# Reading a minibinder interface, mutation by mutation

The target is a barstar (barnase inhibitor) domain-containing protein from Burkholderiaceae, and the binder is a 71-residue miniprotein. Every structure and binding outcome here comes from prediction rather than experiment.

Target sequence: MVATCAVLRLSMGKLAERLADERRSGVYRVETIDALEEAAAIDRYPMARVRLGDADRANLQRLCVEALALSATPGWHGFATALADPAWSPAPGHVLLFDGFESLGHAEPEALVPLLDALRTAAARRRERGMRFFAVFLDPARRLALDPLYNWLRNPPAAVASLTEQGQGGGTS

Starting binder: GIRLSDPRTLAELREQALERARRPGESLRRLVAFKQAVMGDPDDPEDRSPELEAIFYEALAEYRRRVAAAQ

Computed backbone of the complex, before any changes:
Amino acid sequence: MVATCAVLRLSMGKLAERLADERRSGVYRVETIDALEEAAAIDRYPMARVRLGDADRANLQRLCVEALALSATPGWHGFATALADPAWSPAPGHVLLFDGFESLGHAEPEALVPLLDALRTAAARRRERGMRFFAVFLDPARRLALDPLYNWLRNPPAAVASLTEQGQGGGTS
Amino acid sequence: GIRLSDPRTLAELREQALERARRPGESLRRLVAFKQAVMGDPDDPEDRSPELEAIFYEALAEYRRRVAAAQ
Repeated sequence: MVATCAVLRLSMGKLAERLADERRSGVYRVETIDALEEAAAIDRYPMARVRLGDADRANLQRLCVEALALSATPGWHGFATALADPAWSPAPGHVLLFDGFESLGHAEPEALVPLLDALRTAAARRRERGMRFFAVFLDPARRLALDPLYNWLRNPPAAVASLTEQGQGGGTS
Repeated sequence: GIRLSDPRTLAELREQALERARRPGESLRRLVAFKQAVMGDPDDPEDRSPELEAIFYEALAEYRRRVAAAQ
């Protein structure tokens, strides 16, 4: 008698699967948020959104603390400690999306350095504990020295444009 | 990876992909974003999946038919 394995094939989208891998915990950039929004909708996971459009050097930490529902933290070290605390994995989820920092990045790019360092520290501590943590920055201008979350460079929108050329140029199908 | 109700989820993805491709005003950029969320990096062998590739190619064909019909 042949026994059939009843284990269903995993159908989670590949981006959501990547975000579920604690070994990949870290701080990344993306060029658009559309794929992250699609992944969250398809695979039903929350993302915490930290909007930095009104940020300046004086209010940056407070805006992050408020957006992430943290207790007040004493400085960026306290912020990193709070994010690394195993007790902090509540409703915001393990994916933090930062956007809107173009004005701050242009006017005072050095103000973002302590935030990035705190997030890297939190990510490293969570990774050591087998816990997921992804801080993702919407940075199409590459103002920040961050690794991309996925390899868009091999499959940019221009690569999809070759499919458009087939529809426009040849009239063949 | 996390195990889910895989057969139902694949059918949902296919239905979603086709619905999006048929949606008036849906852009190629947004359909590509859907592909990227589902398929990941096509150059990464661990991300490749014939089932997911088939879903996306079907959706692109529907998109191209919609765009051609609008001309």

The binder's second helix lies across the target, with F34 against target I42, Q36 against target W152, and the backbones of A37 and V38 hydrogen bonding to target K14. Around it, binder R20 forms a salt bridge with target E38, while binder D44 and D47 pair with target R18. Each round mutates the template, the best binder so far, beginning with this one.

## 1. P7->W + M39->D + D43->I

This combination is expected to reduce affinity sharply. In the template, P7 on the binder's strand and D43 in a loop have no steady target contact, and M39 in the second helix only grazes target K14. The variant cannot be placed reliably, and those sparse contacts do not explain why.

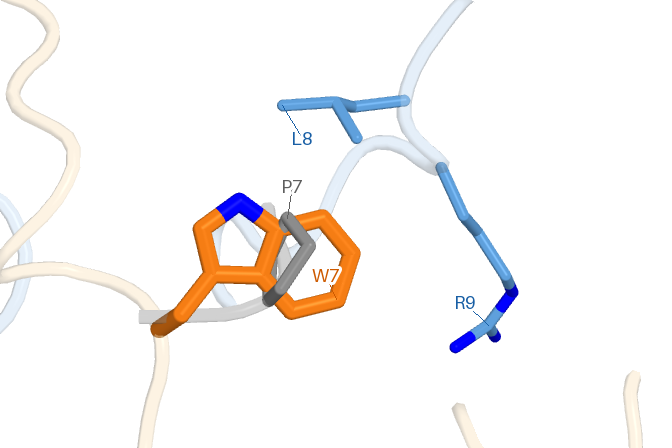
P7->W overlaid on the template's pose near target L8 and R9, with the old side chain gray, the new one orange and target residues blue. In every panel, a dashed line is a polar contact in that particular model; only those that persist from model to model count as bonds in the text.

## 2. F34->R + Q36->M + D47->S

Predicted affinity falls, and no dependable pose emerges. Arginine puts a charge where F34 meets the hydrophobic target I42, methionine replaces the glutamine against target W152, and serine gives up the charge that pairs loop residue D47 with target R18. Any of these could contribute.

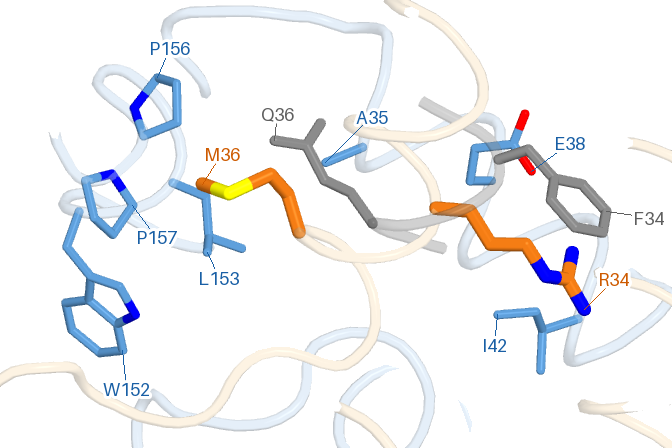
Q36->M and F34->R, with target residues including E38, I42 and W152.

## 3. R20->A + V38->I

The pair is expected to reduce affinity greatly. Alanine cannot make the salt bridge from the binder's first helix to target E38. V38 bonds to target K14 through its backbone, which isoleucine could also do, though the added bulk might interfere. Without a trustworthy pose, both explanations remain tentative.

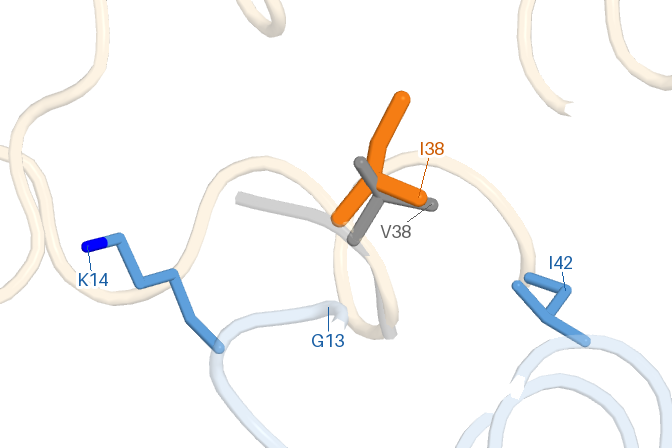
V38->I overlaid on the template's pose beside target G13, K14 and I42.

## 4. F34->R + D43->W

A large drop in affinity is predicted. The binder again loses its aromatic ring against target I42, while a bulky tryptophan enters a loop position with no steady contact. The variant's placement is uncertain. F34->R is a chemically plausible cause, but it is not tested alone.

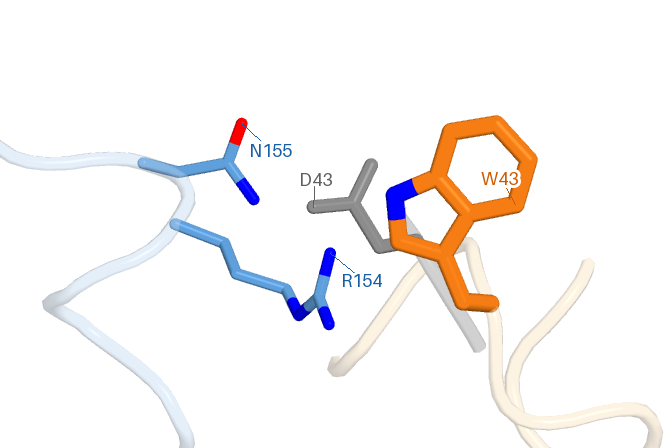
D43->W overlaid on the template's pose near target R154 and N155.

## 5. V32->I + M39->F

These mutations are expected to enhance affinity substantially, and the variant becomes the template. In the second helix, V32 rests on target V160, whereas I32 brushes target W152. F39 grazes target K14, much as methionine does.

Such light contacts explain little. The benefit may come from a shift in pose, which brings binder L13 against target L10, R29 against target D34, and D41 into a hydrogen bond with the backbone of target N151.

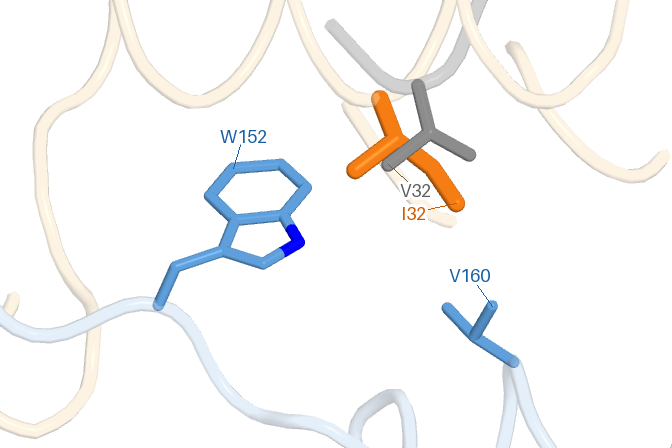
V32->I with target W152 and V160.

## 6. Q36->I

This single mutation is expected to enhance affinity and is carried forward. Glutamine and isoleucine both touch target A35, Y150 and W152, but a branched hydrocarbon probably suits that largely nonpolar patch better than an amide does. As the pose adjusts, binder R29 and A33 settle against target W152, and I32 reaches target L153. Binder D41 and R64 lose their packing with target N151 and L163, respectively.

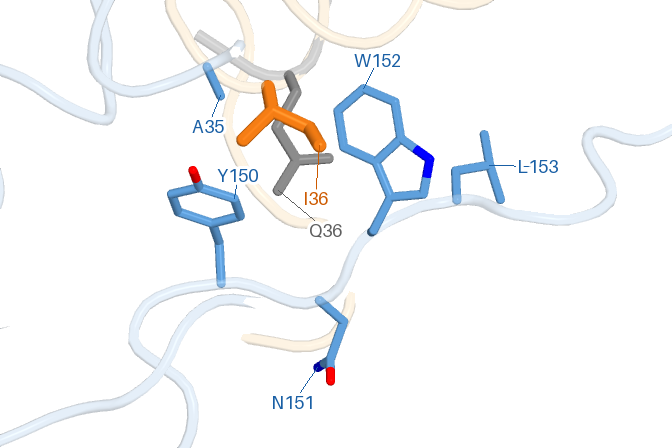
Q36->I among target A35, Y150, N151, W152 and L153.

## 7. P7->E + R8->I + D47->Q

Modelled affinity improves, so all three mutations join the template. Binder strand positions 7 and 8 previously have no steady target contact. Now E7 forms a salt bridge with target R9 and touches S11, while I8 makes a backbone hydrogen bond with target L10. In the loop, Q47 lies against target K14, giving up aspartate's salt bridge to target R18.

The shifted pose suggests strand pairing. Removing proline frees a backbone NH and isoleucine favors strands, though neither effect is isolated.

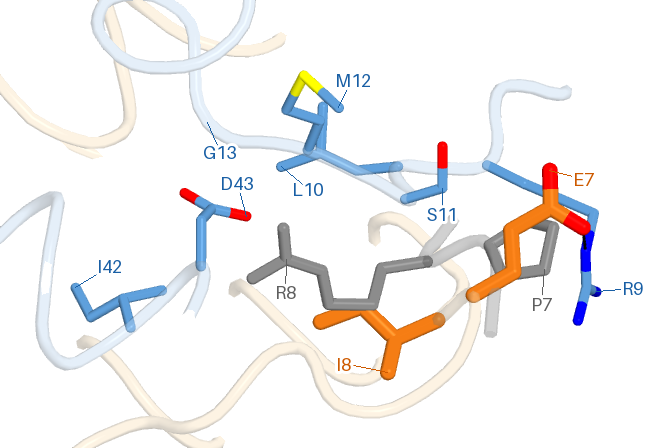
R8->I and P7->E alongside target R9, L10 and S11.

## 8. I36->Q

Restoring glutamine is expected to reduce affinity steeply. The binder loses its hydrophobic side chain against target A35, Y150 and W152, and no longer finds a convincing pose. Together with round 6, this isolates a predicted preference for isoleucine over glutamine here.

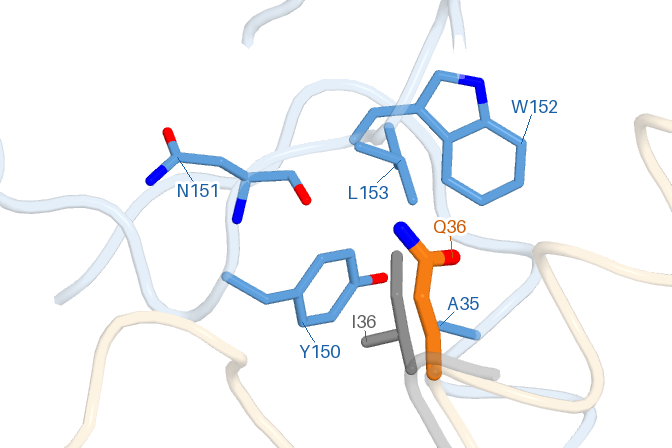
I36->Q overlaid on the template's pose near target A35, Y150 and W152.

## 9. R3->H + I8->T + L52->I

The prediction is a much weaker binder. H3 only skims target R44, removing the close approach of like charges made by R3, and T8 keeps the backbone bond to target L10. In the third helix, however, I52 loses leucine's contact with target K14, and binder E51 leaves target L8. Those losses may matter, but the contacts do not clearly account for so large a drop.

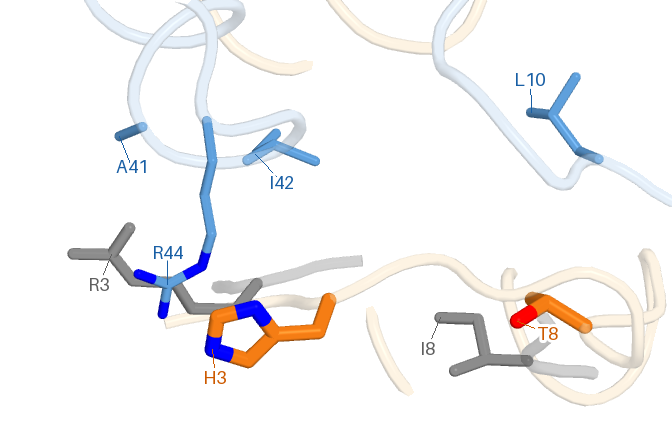
I8->T and R3->H with target L10, I42 and R44.

## 10. L4->I + F34->L + E46->M

Affinity is expected to stay about the same, and the template is unchanged. I4 preserves leucine's contacts with target L10, M12 and I42 and adds S11. L34 touches target I42 more lightly than phenylalanine, and M46 loses glutamate's salt bridge to target R24. New contacts, including binder I2 against target I42, may offset these losses.

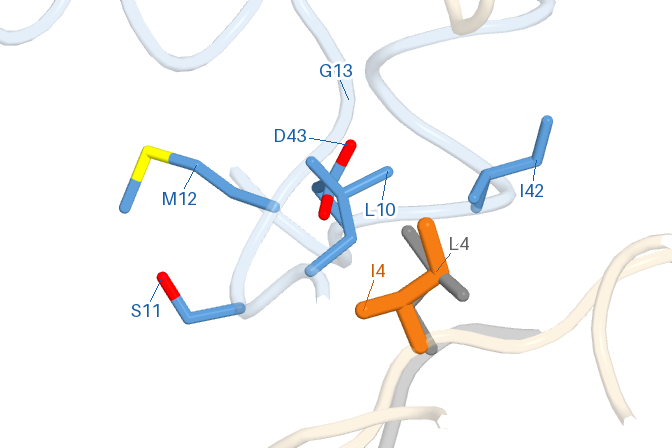
L4->I beside target L10, S11, M12 and I42.

## 11. E7->D + S49->L

Computed affinity drops markedly. The shorter D7 keeps the salt bridge to target R9 but loses S11, and loop residue L49 lacks serine's faint contact with target K14. The pose shifts, breaking the backbone bonds from binder I8 to target L10 and binder L10 to target L8, and separating F34 from target I42. Keeping the charge pair apparently does not ensure that the strands stay paired.

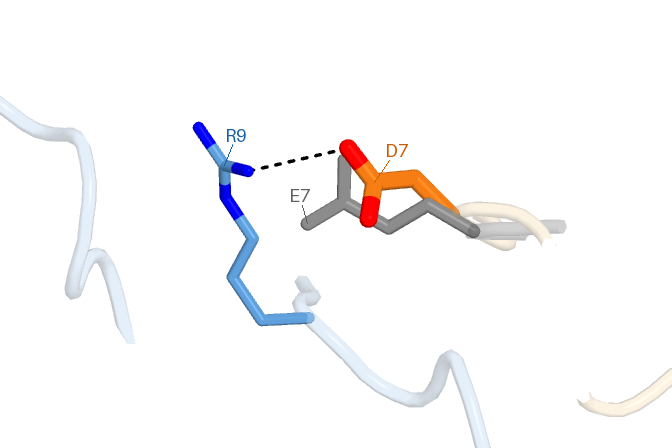
E7->D near target R9, with the template overlaid on the new pose.

## 12. I32->V + P50->Q + L60->P

This set is expected to reduce affinity severely and yields no reliable pose. Valine trims a side chain that touches target W152, L153 and P156. In the third helix, P50 has no steady contact, but L60 rests on target P156. Proline at 60 could disrupt that helix, so the loss cannot be assigned to valine.

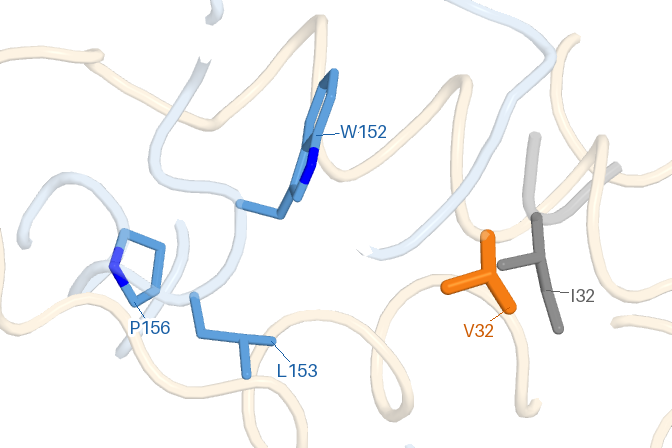
I32->V with target W152, L153 and P156.

## 13. I32->L + L52->E + E58->K

Together these are expected to enhance affinity, and they enter the template. L32 keeps target W152 but releases L153 and P156. Where L52 simply touches target K14, E52 forms salt bridges with both K14 and R9, a plausible source of the gain. Position 58 has no steady contact before or after. The pose also shifts, with binder D6 bonding to the backbone of target S11 and L4 leaving target M12 and I42.

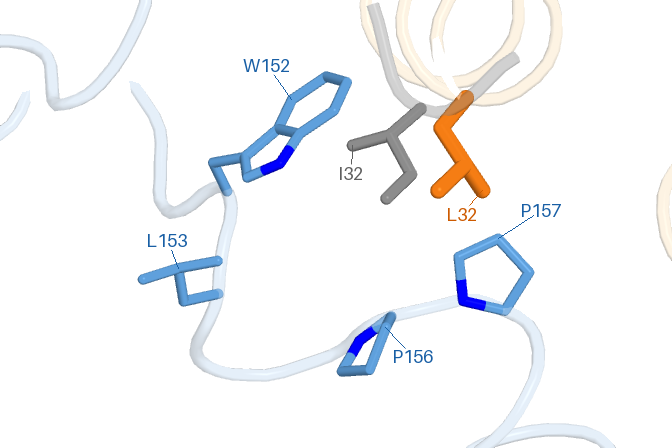
I32->L near target W152, L153, P156 and P157.

## 14. E7->I + R20->L

A large loss of affinity is predicted. E7 lies along target L8, R9 and L10, whereas I7 ends up against target A20, I42 and D43 in a different pose. L20 still touches target E38 but cannot form a salt bridge. As in round 3, losing that charge pair may contribute, although another mutation accompanies it.

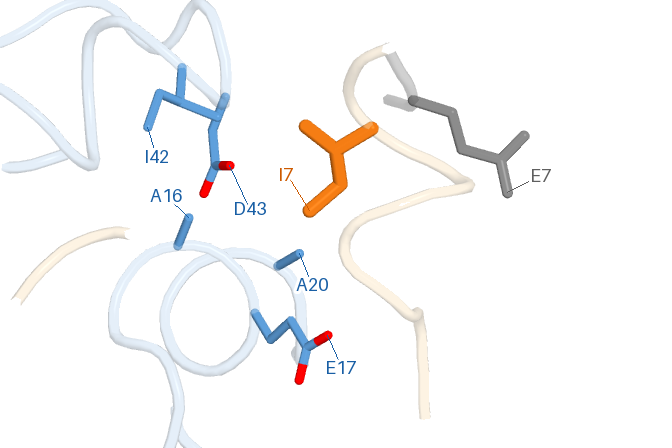
E7->I near target A20, I42 and D43, with the template overlaid on the new pose.

## 15. E7->Y + D43->L

This variant is expected to reduce affinity considerably. Y7 has no steady target contact, and in the shifted pose binder D6 loses a hydrogen bond to target S11 while T9 leaves target L8. L43 sits more firmly against target N151 than aspartate does, but that seems poor compensation for loosening the strand.

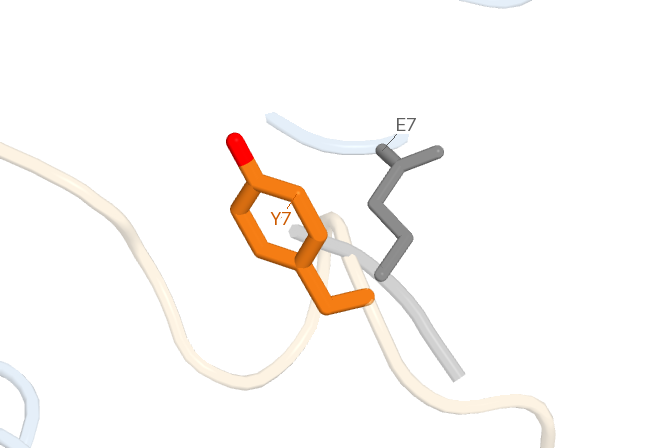
E7->Y, with the template overlaid on the new pose and no target residue close enough to draw.

## What this target wants

The best design comes from round 13. It has a confidently modelled interface and is predicted to bind far more strongly than the starting design.

Final binder: GIRLSDEITLAELREQALERARRPGESLRRLLAFKIAVFGDPDDPEQRSPEEEAIFYKALAEYRRRVAAAQ

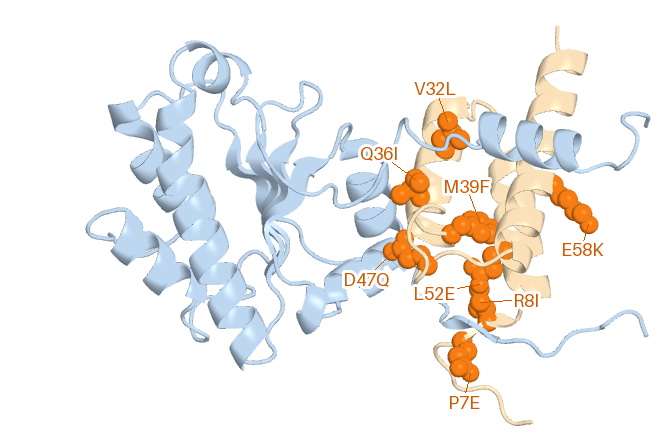
The final complex, with the target pale blue, the binder pale orange and side chains changed from the start shown as orange spheres.

The predictions favor a hydrophobic face on the binder's second helix. Isoleucine at 36, against target A35, Y150 and W152, has the clearest support. Leucine or isoleucine at 32 meets target W152, and a nonpolar residue at 34 meets target I42. Binder A37 and V38 supply backbone bonds around target K14.

The favored designs also run binder residues 6 to 10 along target V7 to S11, with glutamate at 7 and isoleucine at 8. Complementary charges complete the interface: binder E52 with target R9 and K14, D44 and E46 with target R18, R20 with target E38, and R29 with target D34.

The predictions argue most directly against glutamine at 36. On evidence from combined mutations, they also discourage replacing E7 or R20, arginine at 34, large hydrophobic residues at 43, and proline at 60 within the third helix.